# Reading a minibinder interface on an FAD-binding protein

A methionine sits on a helix of the target, an FAD-binding domain-containing protein from Pseudonocardiaceae, its flexible sulfur-bearing side chain sharing a site with nearby strands and loops. The binder is a three-helix protein of 86 residues. Every structure and outcome here is a computed prediction, not a measurement.

Target: MRILISGASIAGPSLAYWLARQGTEVTLVERAAGRRLGGAPIDIRAEAVELTAKMGLLDAVEAVRGNTRGIVFVDADGAEAQTIPNTDDHDIELYRGELVRILTDATKDEVEYIYGDGVTALHDDGAGVDVEFARGAPRRFDLVFGADGLHSQVRRLTFGPEQEFLRHVGVYVAIFPCDPALGKPDWGLMRQTPGRLVGVYSFRGTGKAAFMFRAPRLDYDYRDIGRQKNLLRETFADHGWIVPQLLDGALDTEDFYFDSVSQVDLPSWSRGRIALIGDAAACPSPLTGMGTSAAMLGAAALAEALAEHTDHETAFAEYERKFRPRADEIQSMVSTGVEMLVPLRPVAT

Starting binder: GKLSIAESFSILKISNYLEGNSDYYTEKVMKDAREMYKLYEELVAAKLNKTWSDEDEKKYKRVERLFKKLFKAFQKRFEEIFSGKN

This is the structural model for those sequences.
């Protein structure tokens, strides 16, 4: 059996890990020119920690985990008002890129990784899937999995335009590097104002700025980085403390992330010989803190279903039946996240 | 994990909100809020001192139940304000 996976962040390599150990011939294709080793800190939480151990990867993850000591809420002038110490010794915080590296290293000798390419067309004829790529020659696979994130190309080619399935939760997020000297070593500093949050996180000797704000869905070209930076500056123009310095730093960085906080609401995660995992199927949004965990758990659920059922339609139905309740539970956490992180009426501090 | 940063953040924010708005809530709600905060402080101490026990596990489950109830009371107030029934 020959399987194509589109996307080599977390969900794709997680699925590839299990499928290769089941004796499946796996190919991953990734649009990025190389491994996606950048990004913000993420968390491995709940049953995903035990899954990491089952994969034999827990020691590798522990070796690169962060040491965040907690979060401090500050007032308008940066004076420390409330401290939340980190007392969690179960969940694991690490850079997303370190987890990508660990997963891909665990699979590189068993799985074909193709970087700098992507799926442009899928033709499922009932017996297999003919795949066209942006750069490589067309190839044929028995099954194709979309693990290509919130803006999934495989989902678009299979189910239609993302506007039908993406649900803006009323929040935008920006994340970019900053001078760690603006923060507090191994702590996050946060300032809340009505419908807005700004923070600086010191993590393993580097600094990250994070901004969140409530807004209706904005009509803008998501590739227009200059407009994203201007919108961020305008939205936080009335802030003091270190915020002007953070916004000045945003102008100079090429490592600038800005997006709508969105969830994927898709009535079926498969069609024929094509299925979706991770954010492509059921992105819970970053406000849940469960995106990475859901991606790993969902990949394991699909792989288990494929091991238990030779018929792909039965396997995909079982995957969705078993995992959708968990994905729904995770997605339901977003309303609490919005009210706690970006309340319209911040609680007194 | 138990008593994560996210859980602690939520517990403290709800506790602070209810204390700052105690006139809107019953004595029962305020008693529950203060119990939740007290138990939270004991649980933080147990984690930091590495003394977490079966009794702390029971306290943690109590905090979870109190938080769900108190968050529901918090949400209900918002619904009353934004329902257009002012």
């Amino acid at each position: 059996m020959r399987i194509l996976i589109s996307g080599a962040s977390i969900a794709g390599p997680s699925l590839a890990y299990w499928l290769a150990r089941q004796g499946t011939e796996v190919t991953l294709v990734e649009r990025a020119a190389g491994r996606r080793l950048g990004g913000a800190p993420i968390d491995i939480r709940a049953e995903a920690v035990e899954l990491t151990a089952k994969m034999g990867l827990l020691d590798a993850v522990e070796a690169v985990r962060g040491n965040t000591r907690g979060i401090v809420f500050v007032d308008a002038d940066g004076a420390e008002a409330q401290t939340i110490p980190n007392t969690d010794d179960h969940d694991i915080e690490l850079y997303r890129g370190e987890l990508v590296r660990i997963l891909t290293d665990a699979t590189k000798d068993e799985v074909e990784y193709i970087y700098g390419d992507g799926v442009t067309a899928l033709h499922d004829d009932g017996a297999g899937v003919d795949v066209e790529f942006a750069r490589g020659a067309p190839r044929r696979f028995d099954l194709v999995f979309g693990a290509d994130g919130l803006h999934s190309q495989v989902r678009r080619l299979t189910f239609g335009p993302e506007q039908e399935f993406l649900r803006h939760v009323g929040v935008y997020v920006a994340i970019f590097p900053c001078d760690p000297a603006l923060g507090k070593p191994d702590w996050g500093l946060m300032r809340q104002t009505p419908g807005r949050l700004v923070g600086v996180y010191s993590f393993r000797g580097t600094g990250k700025a994070a901004f969140m704000f409530r807004a209706p869905r904005l009509d803008y070209d998501y590739r227009d980085i200059g407009r994203q930076k201007n919108l961020l500056r305008e939205t936080f123009a009335d802030h003091g403390w270190i915020v002007p310095q953070l916004l000045d730093g945003a102008l100079d960085t090429e490592d600038f992330y800005f997006d709508s906080v969105s969830q994927v609401d898709l009535p079926s995660w498969s069609r024929g010989r094509i299925a979706l995992i991770g954010d492509a199927a059921a992105c819970p949004s970053p406000l849940t803190g469960m995106g990475t965990s859901a991606a790993m758990l969902g990949a394991a659920a699909l792989a288990e279903a494929l091991a238990e059922h030779t018929d792909h339609e039965t396997a995909f139905a079982e995957y969705e039946r078993k995992f959708r309740p968990r994905a729904d539970e995770i997605q339901s956490m977003v309303s609490t996240g919005v009210e706690m992180l970006v309340p319209l009426r911040p609680v007194a501090t | 994990g138990k008593l994560s940063i996210a859980e602690s953040f939520s517990i403290l924010k709800i506790s602070n909100y209810l204390e700052g708005n105690s006139d809107y809530y019953t004595e029962k709600v305020m008693k529950d809020a203060r119990e939740m905060y007290k138990l939270y402080e004991e649980l933080v101490a147990a984690k930091l001192n590495k003394t977490w026990s079966d009794e702390d596990e029971k306290k943690y489950k109590r905090v979870e139940r109190l938080f769900k109830k108190l968050f529901k009371a918090f949400q209900k107030r918002f619904e009353e304000i934004f329902s257009g029934k002012n």

Each round mutates the current lead, the best-ranked binder so far. Mutated residues belong to the binder, and the partners they touch belong to the target.

## Around target Met340

Q: Round 1 changes isoleucine 14 to leucine, phenylalanine 67 to tyrosine and phenylalanine 78 to isoleucine. Ile14 rests on Met340, Phe67 has no steady partner and Phe78 grazes Glu339. Is predicted binding better, worse or the same?

A: About the same, so the lead stays. All three new side chains only skim the target, and binder Ser10 loses its packing against Met340.

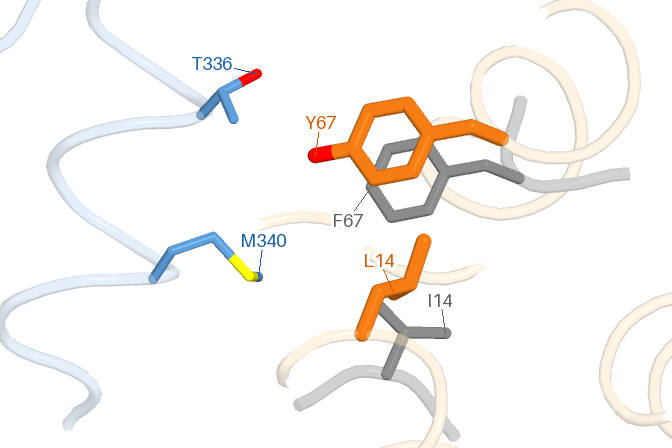
Isoleucine 14 to leucine and phenylalanine 67 to tyrosine, old side chains gray and new orange, with target Thr336 and Met340 in blue. Dashes in these pictures mark polar contacts in a single prediction; the text follows the consensus of the predictions, so the two can differ.

Q: Round 2 changes isoleucine 14 to leucine, beside Met340, and phenylalanine 82 to lysine, where there is no steady contact. Does the variant retain, exceed or fall short of the current lead's predicted binding?

A: It exceeds it, and both mutations carry forward. Leu14 only brushes Met340 and Lys82 finds no partner. Binder Phe78 gains Leu344, while binder Ser10 and Tyr17 lose packing. These contacts do not clearly explain the gain.

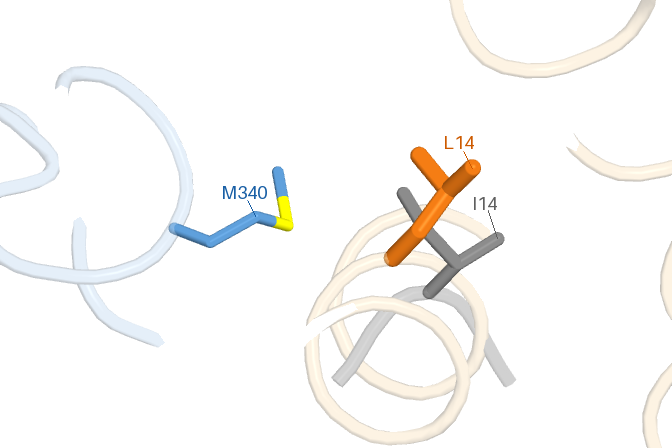
Isoleucine 14 to leucine, with target Met340.

## The target's loops and strands

Q: Round 3 changes leucine 3 to asparagine, in a loop where Leu3's backbone hydrogen-bonds to Thr87. What is the net effect on predicted binding?

A: A large net loss, and the lead stays. No reliable bound arrangement emerges. Asparagine could make the same backbone bond, so leucine's nonpolar side chain may help position the loop.

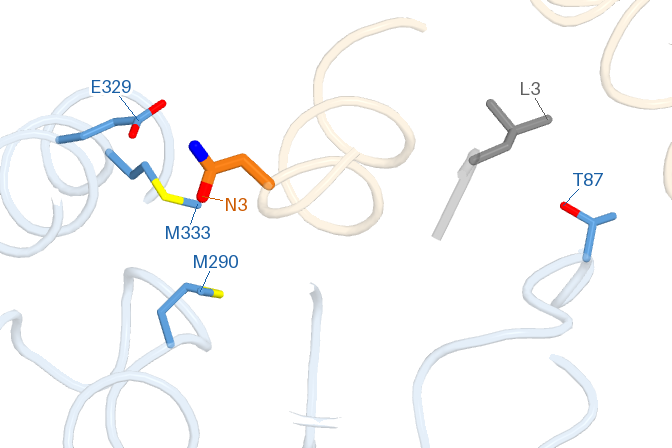
Leucine 3 to asparagine, laid onto the earlier pose, with target Thr87, Met290, Glu329 and Met333.

Q: Round 4 changes isoleucine 5 to leucine, where helix 1 meets Ile71 and Asn86. Going by predicted binding, would I regret ordering it?

A: No, it improves, and the variant takes the lead. Leu5 keeps both partners and adds Gly70, while binder Tyr17 regains Val347. Branching farther from the backbone probably fits this strand better.

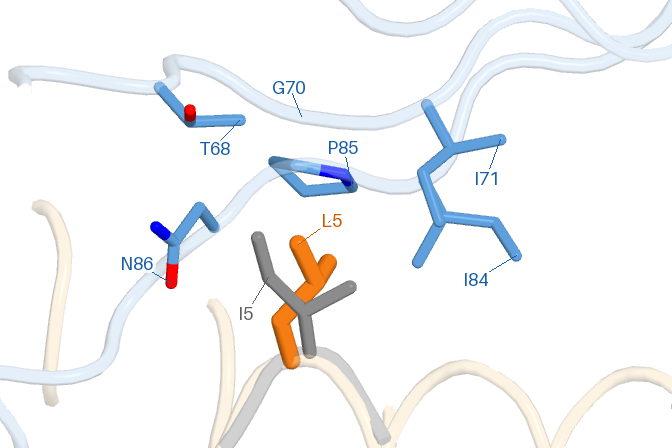
Isoleucine 5 to leucine, with target Gly70, Ile71 and Asn86.

Q: Round 5 changes leucine 5 to tyrosine, asparagine 16 to threonine and asparagine 21 to tyrosine. Leu5 lies against Gly70, Ile71 and Asn86, Asn16 hydrogen-bonds to Gln82, and Asn21 grazes Val347. Is modelled binding better, worse or the same?

A: Worse, so none is kept. Tyr5 adds Pro85 and hydrogen bonds to Ile71 and Asp88, Thr16 keeps Gln82, and Tyr21 engages Arg345 and Val347. However, binder Leu3 loses Thr87 and binder Phe9 loses Met190, suggesting that added bulk shifts helix 1.

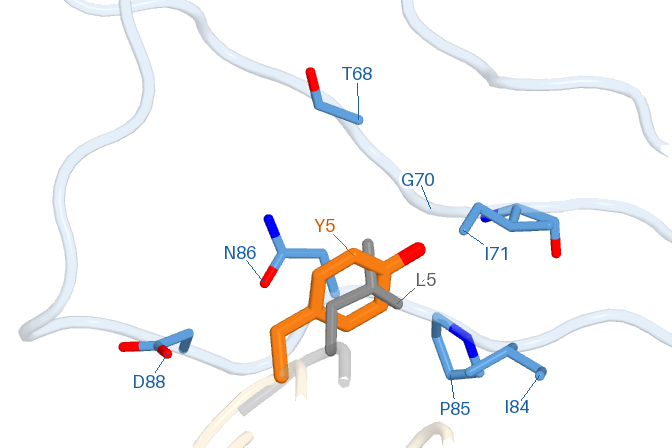
Leucine 5 to tyrosine, with target Gly70, Ile71, Pro85, Asn86 and Asp88.

Q: Round 6 changes serine 8 to tyrosine and phenylalanine 9 to aspartate. Ser8 skims Ile84, while Phe9 nestles among Ile71, Phe73, Ile84, Met190, Met340 and Leu341. Does the variant retain, exceed or fall short of the current lead's computed binding?

A: It falls far short and is dropped. The binder cannot be placed with confidence. Burying a charge in that hydrophobic pocket is the likeliest cause, though Tyr8 may contribute.

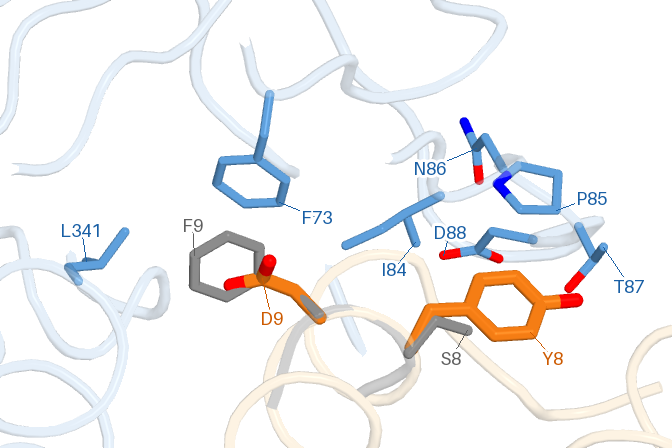
Phenylalanine 9 to aspartate and serine 8 to tyrosine, laid onto the earlier pose, with target Phe73, Ile84 and Leu341.

Q: Round 7 changes glycine 1 to leucine, tyrosine 17 to isoleucine and phenylalanine 67 to asparagine. Gly1's backbone hydrogen-bonds to His90 and Asp91, Tyr17 leans on Val347, and Phe67 on Thr336. What is the net effect on expected binding?

A: A large net loss, leaving the lead unchanged. Without a dependable pose, the blame cannot be divided among the three.

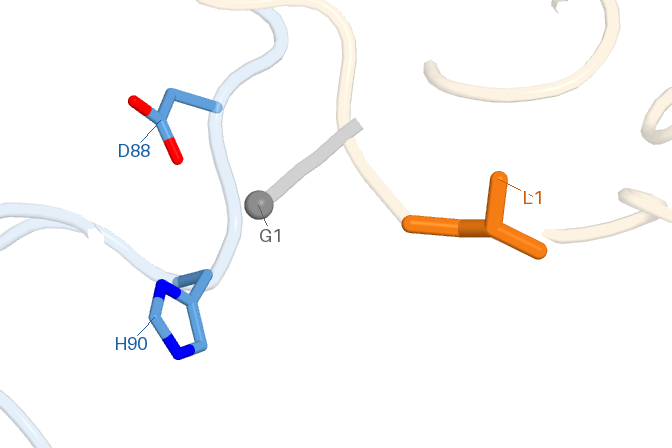
Glycine 1 to leucine, laid onto the earlier pose, with target Asp88 and His90.

## Along the target's helix

Q: Round 8 changes phenylalanine 74 to isoleucine and glutamine 75 to asparagine, in helix 3. Phe74 presses on Glu339 and Gln75 grazes Ser335. Would the binding prediction make me regret ordering this?

A: Probably, since it gets worse, and the lead stays. Neither new residue holds a contact, and binder Lys47 loses its salt bridge to Asp89. Shorter reach may matter, or isoleucine's branching may disturb the helix.

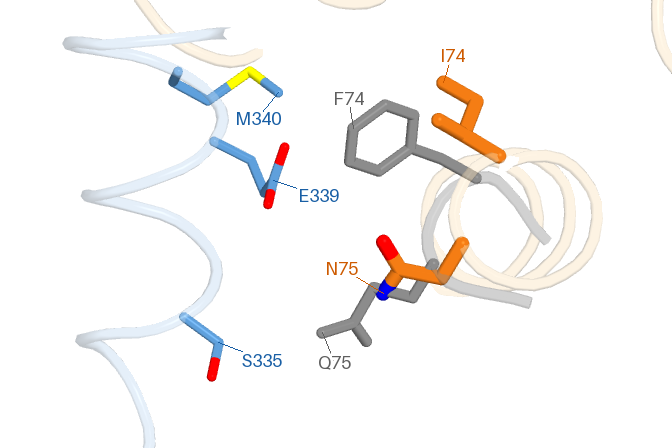
Glutamine 75 to asparagine and phenylalanine 74 to isoleucine, with target Ser335, Glu339 and Met340.

Q: Round 9 changes only phenylalanine 78 to isoleucine. Phe78 rests on Leu344. Is predicted binding better, worse or the same?

A: About the same, and it is not adopted. Ile78 has no steady partner, so the Leu344 contact seems dispensable.

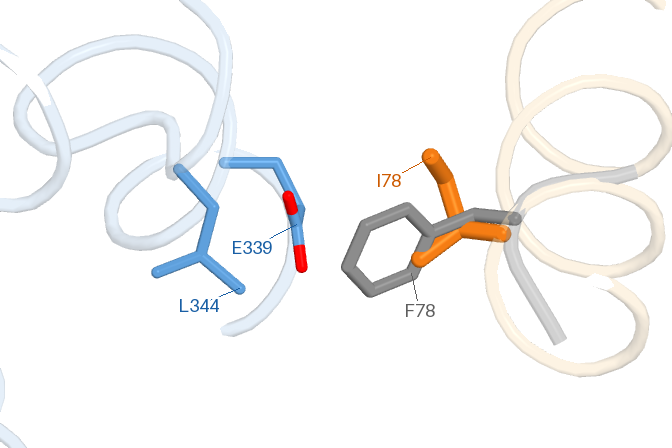
Phenylalanine 78 to isoleucine, with target Glu339 and Leu344.

Q: Round 10 changes serine 10 to arginine, phenylalanine 67 to arginine and isoleucine 81 to valine. Ser10 skims Thr336 and Met340, Phe67 leans on Thr336, and Ile81 grazes Arg345. Does the variant retain, exceed or fall short of the current lead's modelled binding?

A: It falls short and is set aside. Arg10 settles against Thr336 and Met340, Arg67 loses hold of the target, and Val81 still grazes Arg345. Trading a ring for a charge may hurt, but no mutation is isolated.

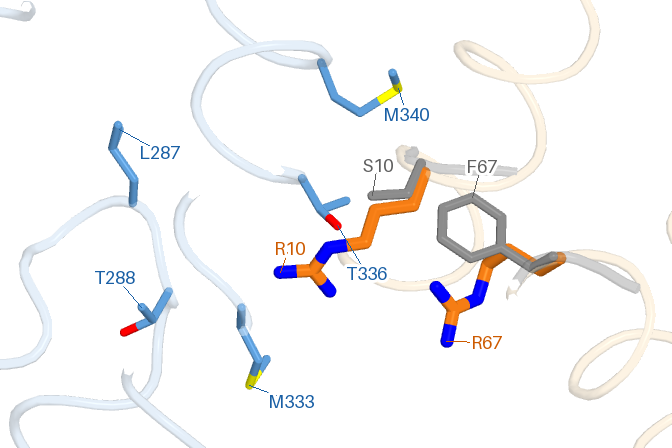
Serine 10 to arginine and phenylalanine 67 to arginine, with target Met333, Thr336 and Met340.

Q: Round 11 changes serine 10 to asparagine, at that same light contact with Thr336 and Met340. What is the net effect on predicted binding?

A: A net gain, giving a new lead. Asn10 packs against both, and binder Leu14 closes onto Met340. A modestly larger side chain may fill a gap, although arginine reaches the same partners in a losing combination.

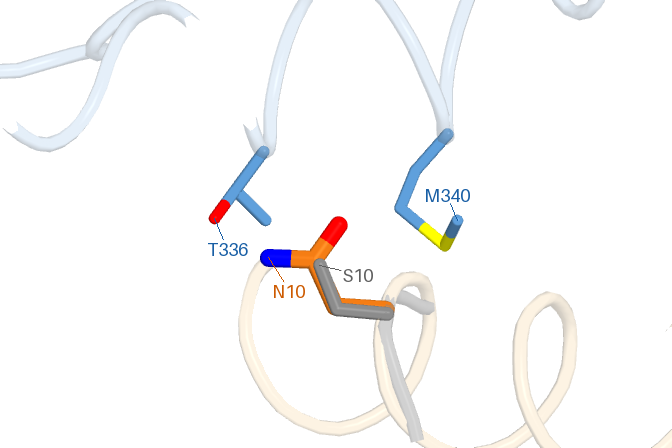
Serine 10 to asparagine, with target Thr336 and Met340.

## The middle of binder helix 1

Q: Round 12 changes leucine 12 to isoleucine. Leu12 sits on Ile84. Judging by computed binding, would I regret ordering it?

A: Not really, as it is about unchanged, and the lead stays. Ile12 also covers Ile84, which apparently accepts either shape.

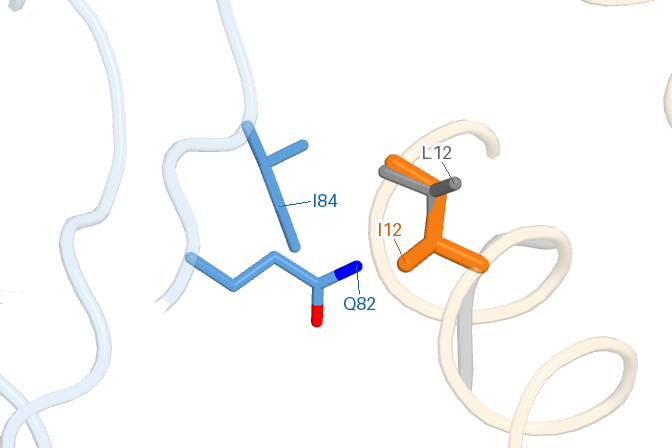
Leucine 12 to isoleucine, with target Gln82 and Ile84.

Q: Round 13 changes leucine 12 to valine, lysine 13 to leucine and phenylalanine 78 to isoleucine. Leu12 sits on Ile84, Lys13 lies across Phe73 and Met340 and hydrogen-bonds to Gln192, and Phe78 meets Leu344 and Arg345. Is predicted binding better, worse or the same?

A: Far better, and all three carry forward. Val12 keeps Ile84, Leu13 contacts Phe73, Met340 and Leu341, and Ile78 meets Glu339. Binder Asn16 gains a hydrogen bond to Ala348's backbone, while binder Asn10 loses its packing. Removing a charge from hydrophobic surroundings is a plausible reason, but Leu13 is not tested alone.

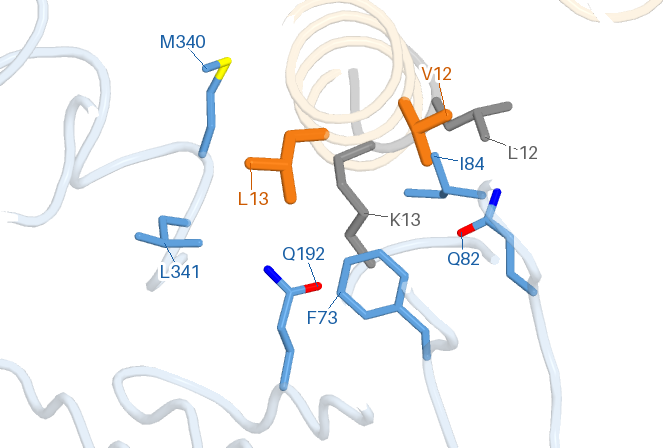
Lysine 13 to leucine and leucine 12 to valine, with target Phe73, Ile84, Gln192, Met340 and Leu341.

## The rim of the site

Q: Round 14 changes lysine 2 to tyrosine, leucine 3 to arginine and tyrosine 40 to phenylalanine. The backbones of Lys2 and Leu3 hydrogen-bond to Asp88 and Thr87 respectively, and Tyr40, in helix 2, skims Ile84 and Pro85. Does the variant retain, exceed or fall short of the current lead's expected binding?

A: It falls short, so the lead stays. Tyr2 only brushes Thr87 and Asp88, Arg3 turns to His90, and Phe40 has no steady partner. The binder's loop appears to slip out of register.

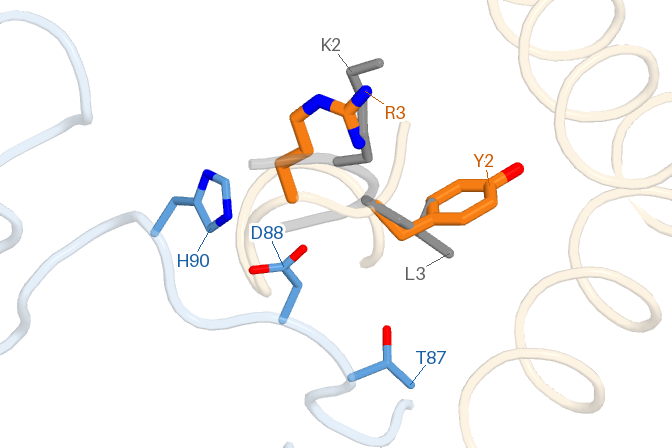
Leucine 3 to arginine and lysine 2 to tyrosine, with target Thr87, Asp88 and His90.

Q: Round 15 changes tyrosine 24 to lysine and phenylalanine 74 to alanine. Tyr24 rests on and hydrogen-bonds to Arg345, and Phe74 covers Thr336, Glu339 and Met340. What is the net effect on predicted binding?

A: Essentially none, and the lead stays. Lys24 sits near the like charge of Arg345, and Ala74 only grazes Thr336. New contacts from binder Phe71 and Gln75 to the target's helix may compensate.

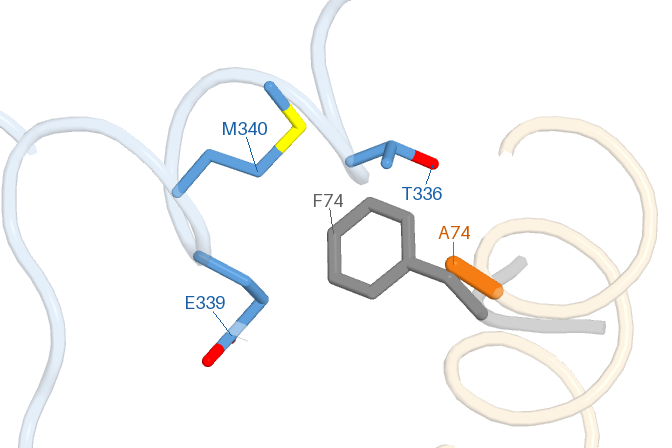
Phenylalanine 74 to alanine, with target Thr336, Glu339 and Met340.

## What this target wants

The best design is the round 13 variant, predicted to bind far better than the start: GKLSLAESFNIVLLSNYLEGNSDYYTEKVMKDAREMYKLYEELVAAKLNKTWSDEDEKKYKRVERLFKKLFKAFQKRIEEIKSGKN

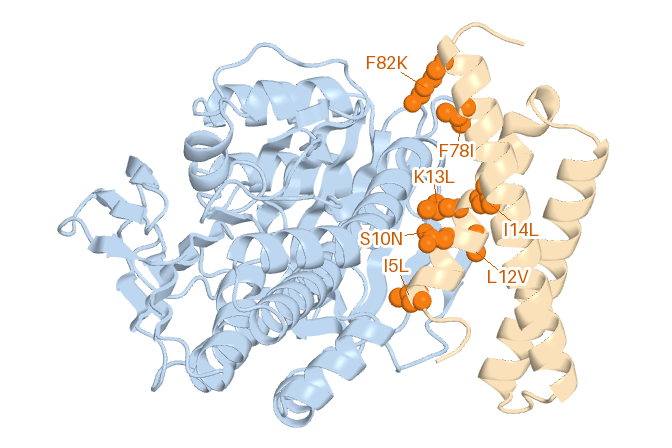
The final complex, target pale blue and binder pale orange, with side chains that differ from the start as orange spheres.

The predictions favor a hydrophobic face on binder helix 1: leucine at 5 against target Gly70 and Asn86, phenylalanine at 9 in the pocket around target Phe73, and a branched nonpolar residue at 12 on target Ile84. Leucines at 13 and 14 meet target Met340, though each arrives with other mutations. Asparagine is favored over serine at 10.

Around this core, the favored design keeps Leu3, backbone hydrogen bonds to target Thr87 and Asp88, and a polar residue at 16 for target Gln82. The binder's rings at 24, 74 and 78 appear replaceable in some settings.

The predictions argue against asparagine at 3 and, from combined mutations, against charge at 3, 9 or 67 and a bulky ring at 5. Extra contacts alone do not ensure better predicted binding.